Fitting a nanobody to a helix and loop on an aldolase

How do you grip a surface that mixes charged, polar and greasy side chains with exposed backbone? Every polar group a binder buries gives up water and needs a new partner, while nonpolar groups need a close fit. That is the problem posed by a helix and its adjoining loop on 2,4-dihydroxyhept-2-ene-1,7-dioic acid aldolase from Alphaproteobacteria. All structures and binding outcomes here come from computation, not experiment.

The target sequence, possibly one domain of the enzyme: MSQTTAIVATKNASRYLQQLCKHFAHKVEVEFTRAEGTVTLPFGTCRLSADPEHLSMSGASEADNLPRLERFLENHLARFAFRENPTIEWQRSI

The starting nanobody: DVQLVESGGGLVQPGGSLRLSCAASESIAGVLMMAWYRQGPGEQRELVAVILTSGTTYYADSVKGRFTISRDNAKNMVYLLMSNLRPEDTAVYYCNRPGYEPWGQGTQVTVSS

Structure prediction before any mutation:
Amino acid sequence: MSQTTAIVATKNASRYLQQLCKHFAHKVEVEFTRAEGTVTLPFGTCRLSADPEHLSMSGASEADNLPRLERFLENHLARFAFRENPTIEWQRSI
Amino acid sequence: DVQLVESGGGLVQPGGSLRLSCAASESIAGVLMMAWYRQGPGEQRELVAVILTSGTTYYADSVKGRFTISRDNAKNMVYLLMSNLRPEDTAVYYCNRPGYEPWGQGTQVTVSS
Repeated sequence: MSQTTAIVATKNASRYLQQLCKHFAHKVEVEFTRAEGTVTLPFGTCRLSADPEHLSMSGASEADNLPRLERFLENHLARFAFRENPTIEWQRSI
Repeated sequence: DVQLVESGGGLVQPGGSLRLSCAASESIAGVLMMAWYRQGPGEQRELVAVILTSGTTYYADSVKGRFTISRDNAKNMVYLLMSNLRPEDTAVYYCNRPGYEPWGQGTQVTVSS
């Protein structure tokens, strides 16, 4: 099981977290609040955490699926954060 | 922030191809979205293509199937490969980080018989 994490500097963290989780609630298993979220996918698990200045996104999967988790989170974040267009850097761990 | 310099434009016949390049002055590796825009004579600037850090792409309907956006984060480059060019593709093409104001000078593409 491998992990990847990105911390995104944004004042919109809670809004993005909720938009992401609401978007997926009809498709996959999702639990969330304004500050925490978990999305369970067939290829891994994503966790989201928000505070006033940061959105933390992490994923856990088999190593071969980490790029797929990163693409999943990025593609969907881009839909809600198009105007802000933040910087995202993934850091993987073993 | 990041300065962007476009190049690769020129005069080309209909049906021809061009590859535009965009050199960034700083790293674009973490920038979620990079894009190409164009502005034709007397027109407003319009979005042509978007590429995410993940490699996912989006295209305006008018160029879908003919243009390919790509990025090389290690070289701080964004590219637009244009194929099957038409006279209506004539424009100044700009590379940009969507949501950010500084624009480069652009590169002129002219499609004419």

Numbering runs sequentially along each chain rather than by an antibody scheme. Every change is to the nanobody, and each variant is built from and compared with the incumbent, the best design so far.

1. Is binding preserved in the T53R variant? Preserved and improved, the prediction says. In the binder's CDR2, Thr53 hydrogen-bonds to Glu74 on the target's helix. Arginine packs against that glutamate and forms a salt bridge, so its length and positive charge probably both help. This variant becomes the incumbent.

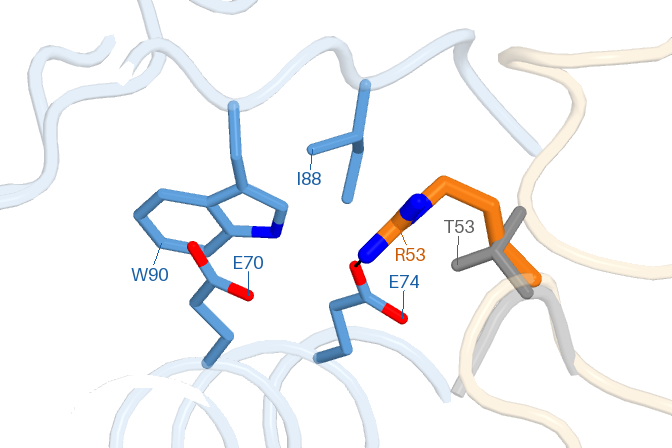
T53R near the target's Glu74 and Ile88, with the old side chain gray, the new one orange and target residues blue. Throughout, dashed lines are the polar contacts of just the one model drawn; only those that persist from model to model count as bonds in the text.

2. Does R53T/Y100K improve or worsen binding? It is predicted to worsen it. The salt bridge to the target's Glu74 reverts to a hydrogen bond. In CDR3, Lys100 keeps the tyrosine's bond to the target's Glu84 backbone but loses its packing on Asn85, and the binder's Arg97 loses its bond to the Asn85 backbone. Undoing the earlier gain may be explanation enough.

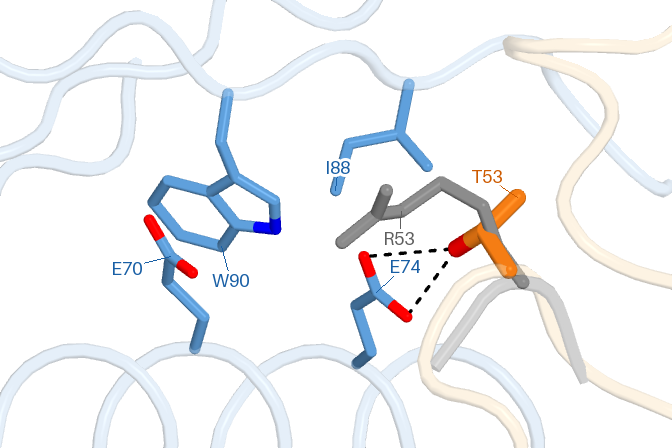
R53T beside the target's Glu74 and Ile88.

3. Assume M33F is introduced. Is binding predicted to drop? No, it should stay about level. In CDR1, phenylalanine keeps methionine's contacts with the target's Phe82 and Asn85 and also reaches Ala78. The binder's Ser54, however, loses a backbone hydrogen bond to the target's Glu74, which may offset the extra packing. The incumbent stays.

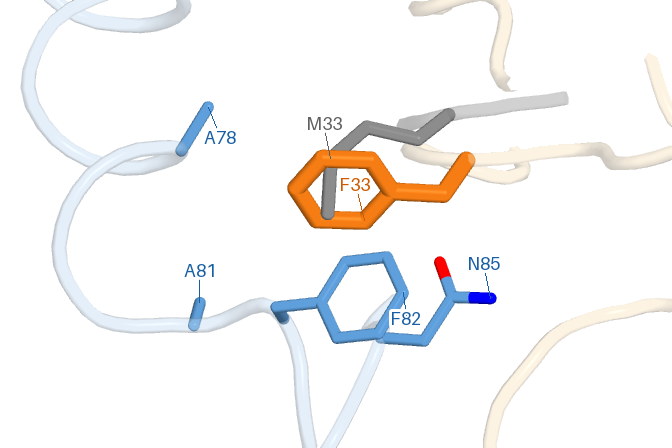
M33F with the target's Ala78, Phe82 and Asn85.

4. Is V31Q/M33F an upgrade? Yes, a predicted upgrade. CDR1's Val31 only grazes the target's loop, whereas glutamine packs on Asn85 and hydrogen-bonds to both its side chain and backbone. Phe33 now reaches the target's Ala81 too. The binder's Val50 gains packing on Phe82 and its Tyr100 a bond to the Asn85 backbone, while CDR2 loses some helix contacts. Since M33F alone is neutral, glutamine appears to make the difference, at least alongside Phe33. Both changes carry forward.

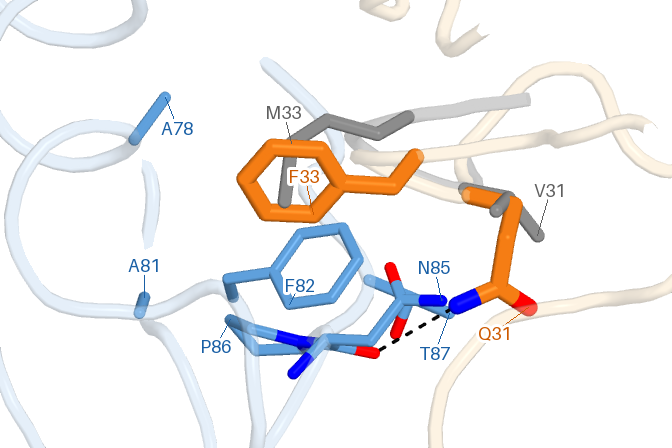
V31Q/M33F with the target's Ala78, Ala81, Phe82 and Asn85.

5. Does Q31T/R53Q improve binding? No, the model has it getting worse. Thr31 seems too short to maintain the hydrogen bonds to the target's Asn85. Gln53 bonds to the target's Glu74 and Ile88 backbone but cannot form a salt bridge. The binder's Ser54 and Thr56 regain hydrogen bonds to the helix, apparently without making up the loss.

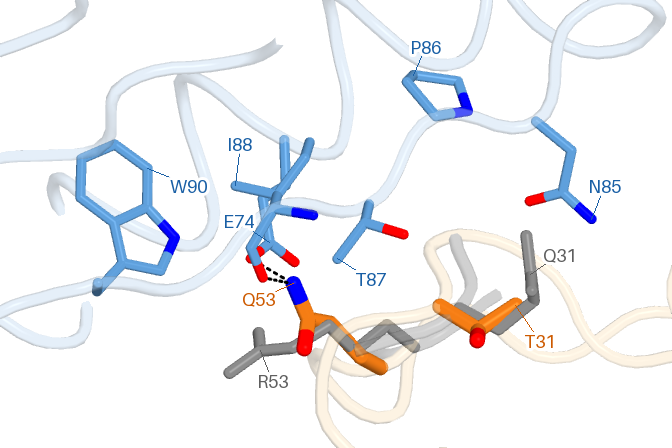
Q31T/R53Q with the target's Glu74, Asn85 and Ile88.

6. Does binding survive R97P/P98L? No, it is predicted to fall sharply, and the complex cannot be modelled reliably. In the incumbent's CDR3, Arg97 only brushes the target's Asn85, while Pro98 packs on Phe82 and makes a backbone hydrogen bond to Asn85. Shifting a rigid proline by one position could reshape this loop, though neither change is tested alone.

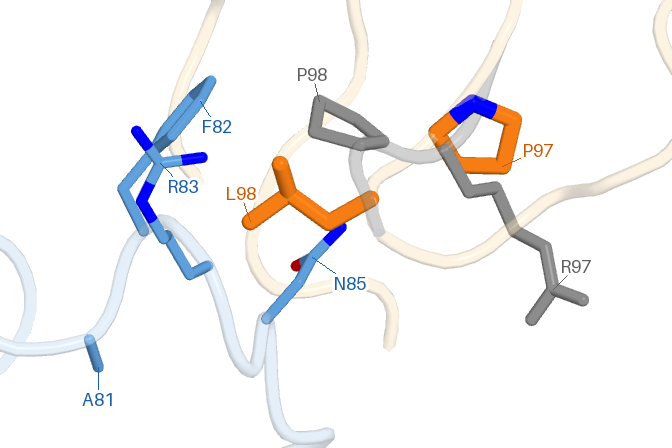
R97P/P98L overlaid on the incumbent's pose, near the target's Phe82 and Asn85.

7. Will L32M/S54T strengthen or weaken binding? Strengthen it, by prediction. Met32 keeps leucine's packing on the target's Ala78, Pro86 and Ile88 and the backbone bond to Pro86, and its longer, flexible chain also reaches Leu77. Thr54 retains serine's hydrogen bond to the target's Asn75 and, with an extra methyl group, packs on Glu74 and Asn75. Either could be responsible, and both join the incumbent.

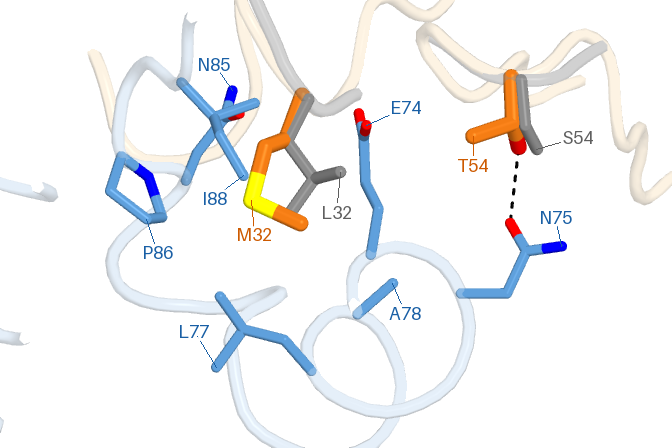
L32M/S54T with the target's Glu74, Asn75, Leu77 and Ile88.

8. Suppose we make F33L/T54D. Is binding expected to drop? Yes, steeply, with no dependable pose to inspect. Leucine may cover less of the target's Ala78, Ala81 and Phe82 than the ring does. Aspartate also puts a negative charge where Thr54 rests against the target's Glu74, so repulsion is a plausible contributor.

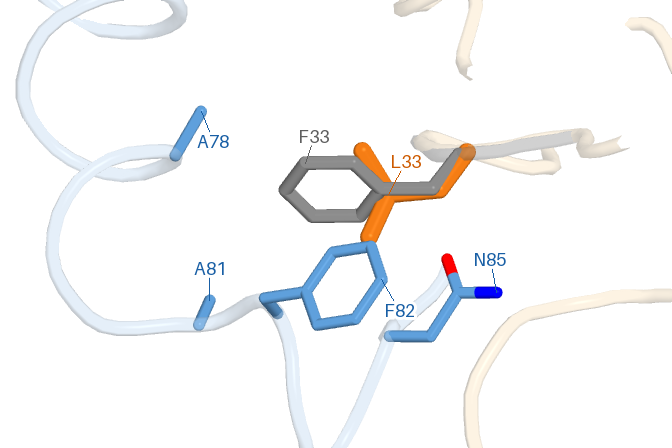
F33L overlaid on the incumbent's pose, among the target's Ala78, Ala81 and Phe82.

9. Is G30A/L52R/T56N/P98K an upgrade? No, it is a large predicted downgrade, and the binder's placement becomes uncertain. In the incumbent, Gly30 bonds backbone to backbone with the target's Ile88, Leu52 packs on Ala78, Thr56 grazes Asn75 and Pro98 lies against Phe82. Putting charges at two nonpolar contacts looks costly, but four simultaneous changes leave the cause open.

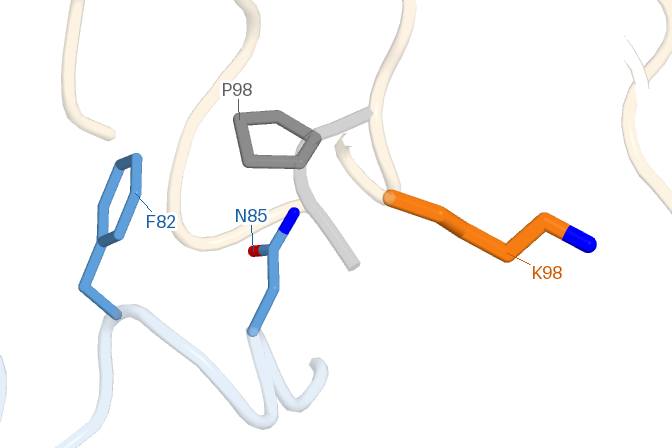
P98K overlaid on the incumbent's pose, beside the target's Phe82 and Asn85.

10. Does R97W improve binding? No, predicted binding is far worse, and no convincing complex emerges. Arg97 has only a glancing contact with the target's Asn85, so the contacts do not explain this. A bulky indole might crowd its neighbors or disturb the shape of CDR3.

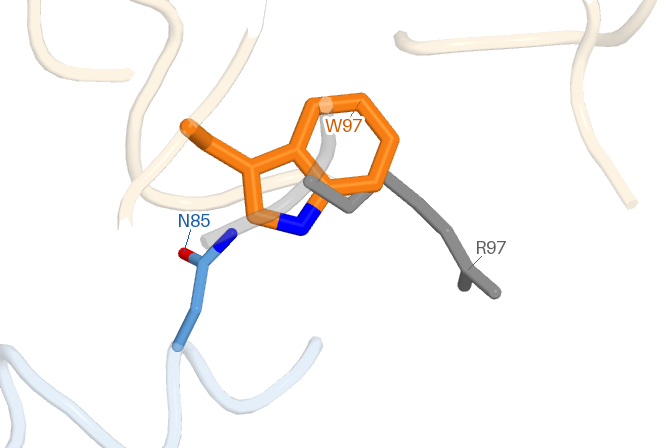
R97W near the target's Asn85.

11. Is binding retained with F33Y/G99L? No, it is greatly reduced in the prediction, which settles on no reliable pose. Tyrosine adds a hydroxyl to a ring that packs against the target's Ala78, Ala81 and Phe82, where it may lack room or a partner. Leucine adds greasy bulk where CDR3's Gly99 skims the target's Arg83. Either could be at fault.

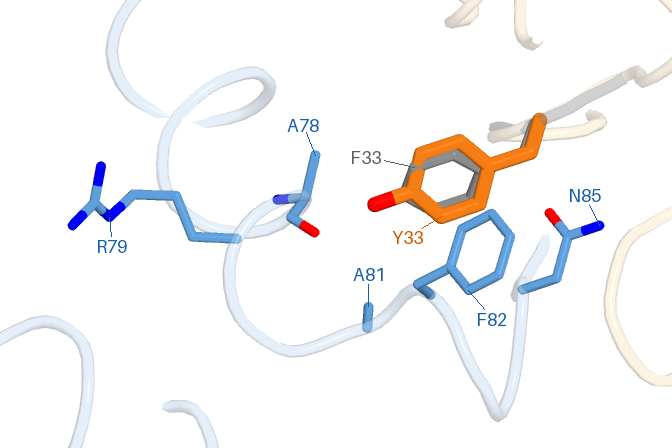
F33Y overlaid on the incumbent's pose, with the target's Ala78, Ala81 and Phe82.

12. Does M32A help or hurt binding? It is predicted to hurt badly, leaving the pose unresolved. Met32 spans the target's helix and loop, touching Leu77, Ala78, Pro86 and Ile88. Alanine could still offer the backbone hydrogen bond to Pro86, so this single change suggests that filling the nonpolar space matters.

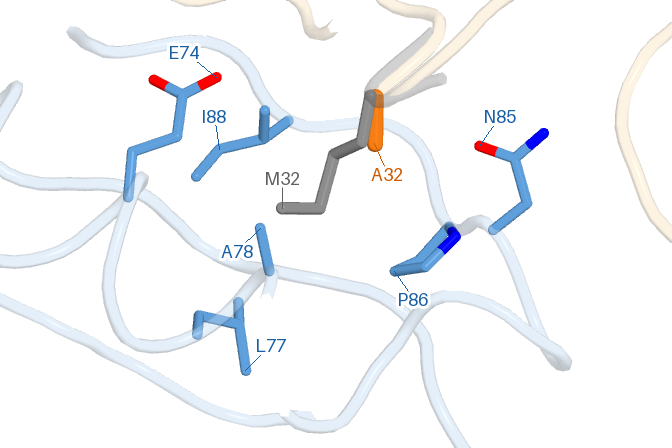
M32A overlaid on the incumbent's pose, with the target's Leu77, Ala78, Pro86 and Ile88.

13. If L52T/Y58K/P98V/G99N is introduced, is binding predicted to drop? No, it is predicted to rise. Asn99 hydrogen-bonds to the backbone of the target's Phe82 and Arg83, where glycine hardly made contact. Val98 preserves proline's packing on Phe82 and backbone bond to Asn85. In CDR2, Thr52 gives up leucine's contact with the target's Ala78, Thr54 stops packing on Asn75, and position 58 has no lasting contact before or after. Asn99 is the likeliest contributor but is not isolated. All four changes carry forward.

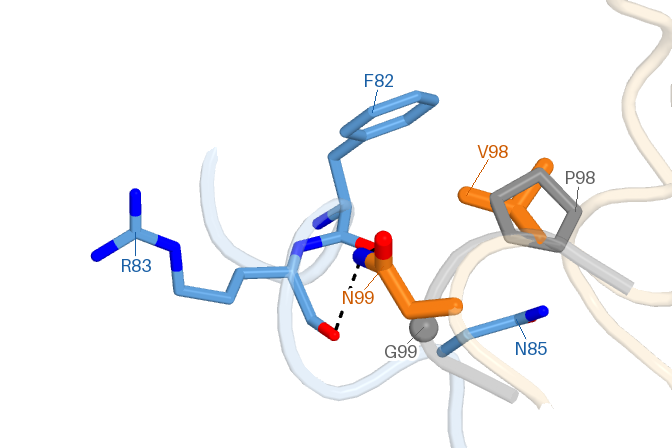
P98V/G99N with the target's Phe82, Arg83 and Asn85.

14. Is R53K an upgrade? No, a downgrade in predicted binding. Lysine keeps the salt bridge and packing with the target's Glu74 but loses the contact arginine now makes with Ile88. Charge alone seems insufficient, and arginine's longer reach and broad guanidinium group probably fit better.

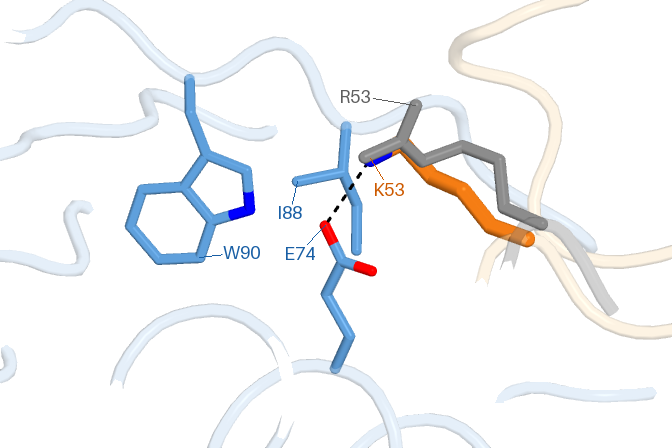
R53K with the target's Glu74 and Ile88.

15. Does F33M/T54I/R97Q/V98P improve binding? No, computed binding is much worse, with no trustworthy pose. Met33 and Pro98 both appear in earlier designs that model well, which casts some suspicion on the other two changes. Ile54 lacks the hydroxyl for bonding to the target's Asn75, and Gln97 replaces an arginine that has already proved sensitive. The combination itself could also be responsible.

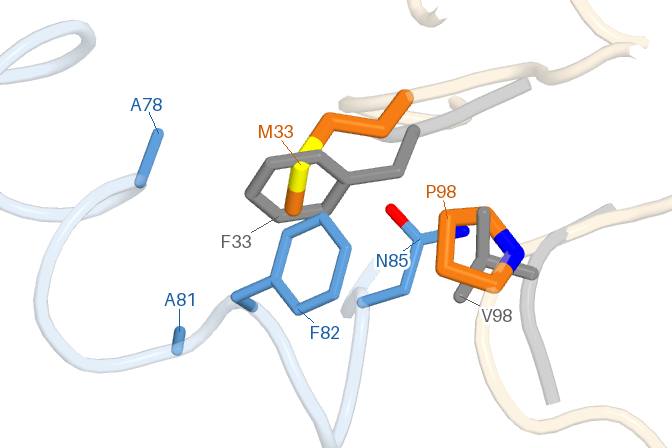
F33M/V98P with the target's Ala78, Ala81, Phe82 and Asn85.

16. Is binding preserved in M32F/F33A/R53S/N99D? No, it is predicted to be far weaker, and the binder cannot be placed with confidence. Phe32 puts a rigid ring in methionine's space, Ala33 removes the ring against the target's Phe82, and Ser53 forfeits the salt bridge to Glu74. Asp99 lacks the amide hydrogens that asparagine can donate to the target's backbone. Any of these could contribute.

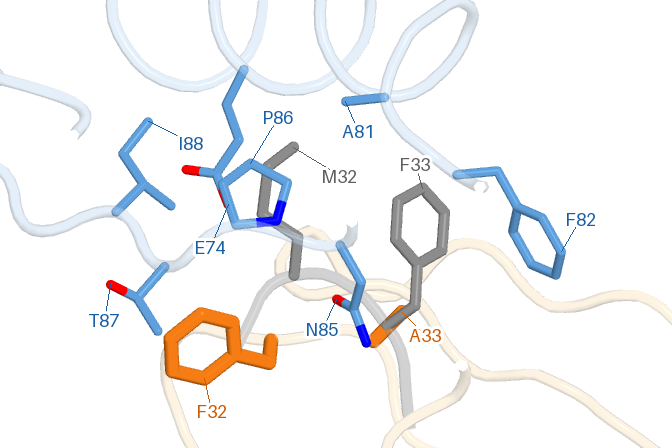
M32F/F33A overlaid on the incumbent's pose, with the target's Phe82, Pro86 and Ile88.

The best design overall is variant 13, carrying V31Q/L32M/M33F/L52T/T53R/S54T/Y58K/P98V/G99N. It has a confidently modelled interface and far better predicted binding than the starting nanobody.

Its sequence: DVQLVESGGGLVQPGGSLRLSCAASESIAGQMFMAWYRQGPGEQRELVAVITRTGTTKYADSVKGRFTISRDNAKNMVYLLMSNLRPEDTAVYYCNRVNYEPWGQGTQVTVSS

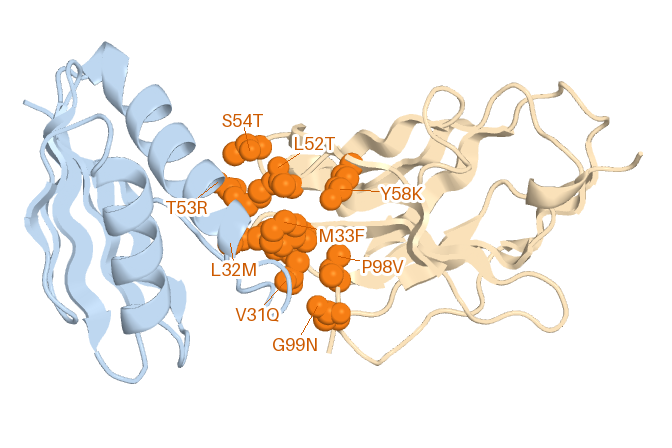
The final complex, with the target pale blue, the binder pale orange and side chains that differ from the start as orange spheres.

What does this target want? The predictions favor a nonpolar center: methionine at binder position 32 against the target's Leu77, Ala78, Pro86 and Ile88, and phenylalanine at 33 with valines at 50 and 98 around the target's Phe82. Leucine at 32, methionine at 33 and proline at 98 also appear workable.

Around that center, they favor well-matched polar groups. On the target's helix, that means the binder's Arg53 for Glu74 and a small hydroxyl residue at 54 for Asn75. Along the target's loop, it means amides, with the binder's Gln31 meeting Asn85 and its Asn99 meeting the Phe82 and Arg83 backbone. The binder's Gly30 and Tyr100 add backbone-directed hydrogen bonds to the target's Ile88 and Asn85.

The clearest predicted warnings are against alanine at binder position 32, lysine or threonine in place of Arg53, and tryptophan at 97, despite how little that position touches. Negative charge beside the target's Glu74 and charged side chains at the nonpolar contacts also look risky, though that evidence comes only from combined changes.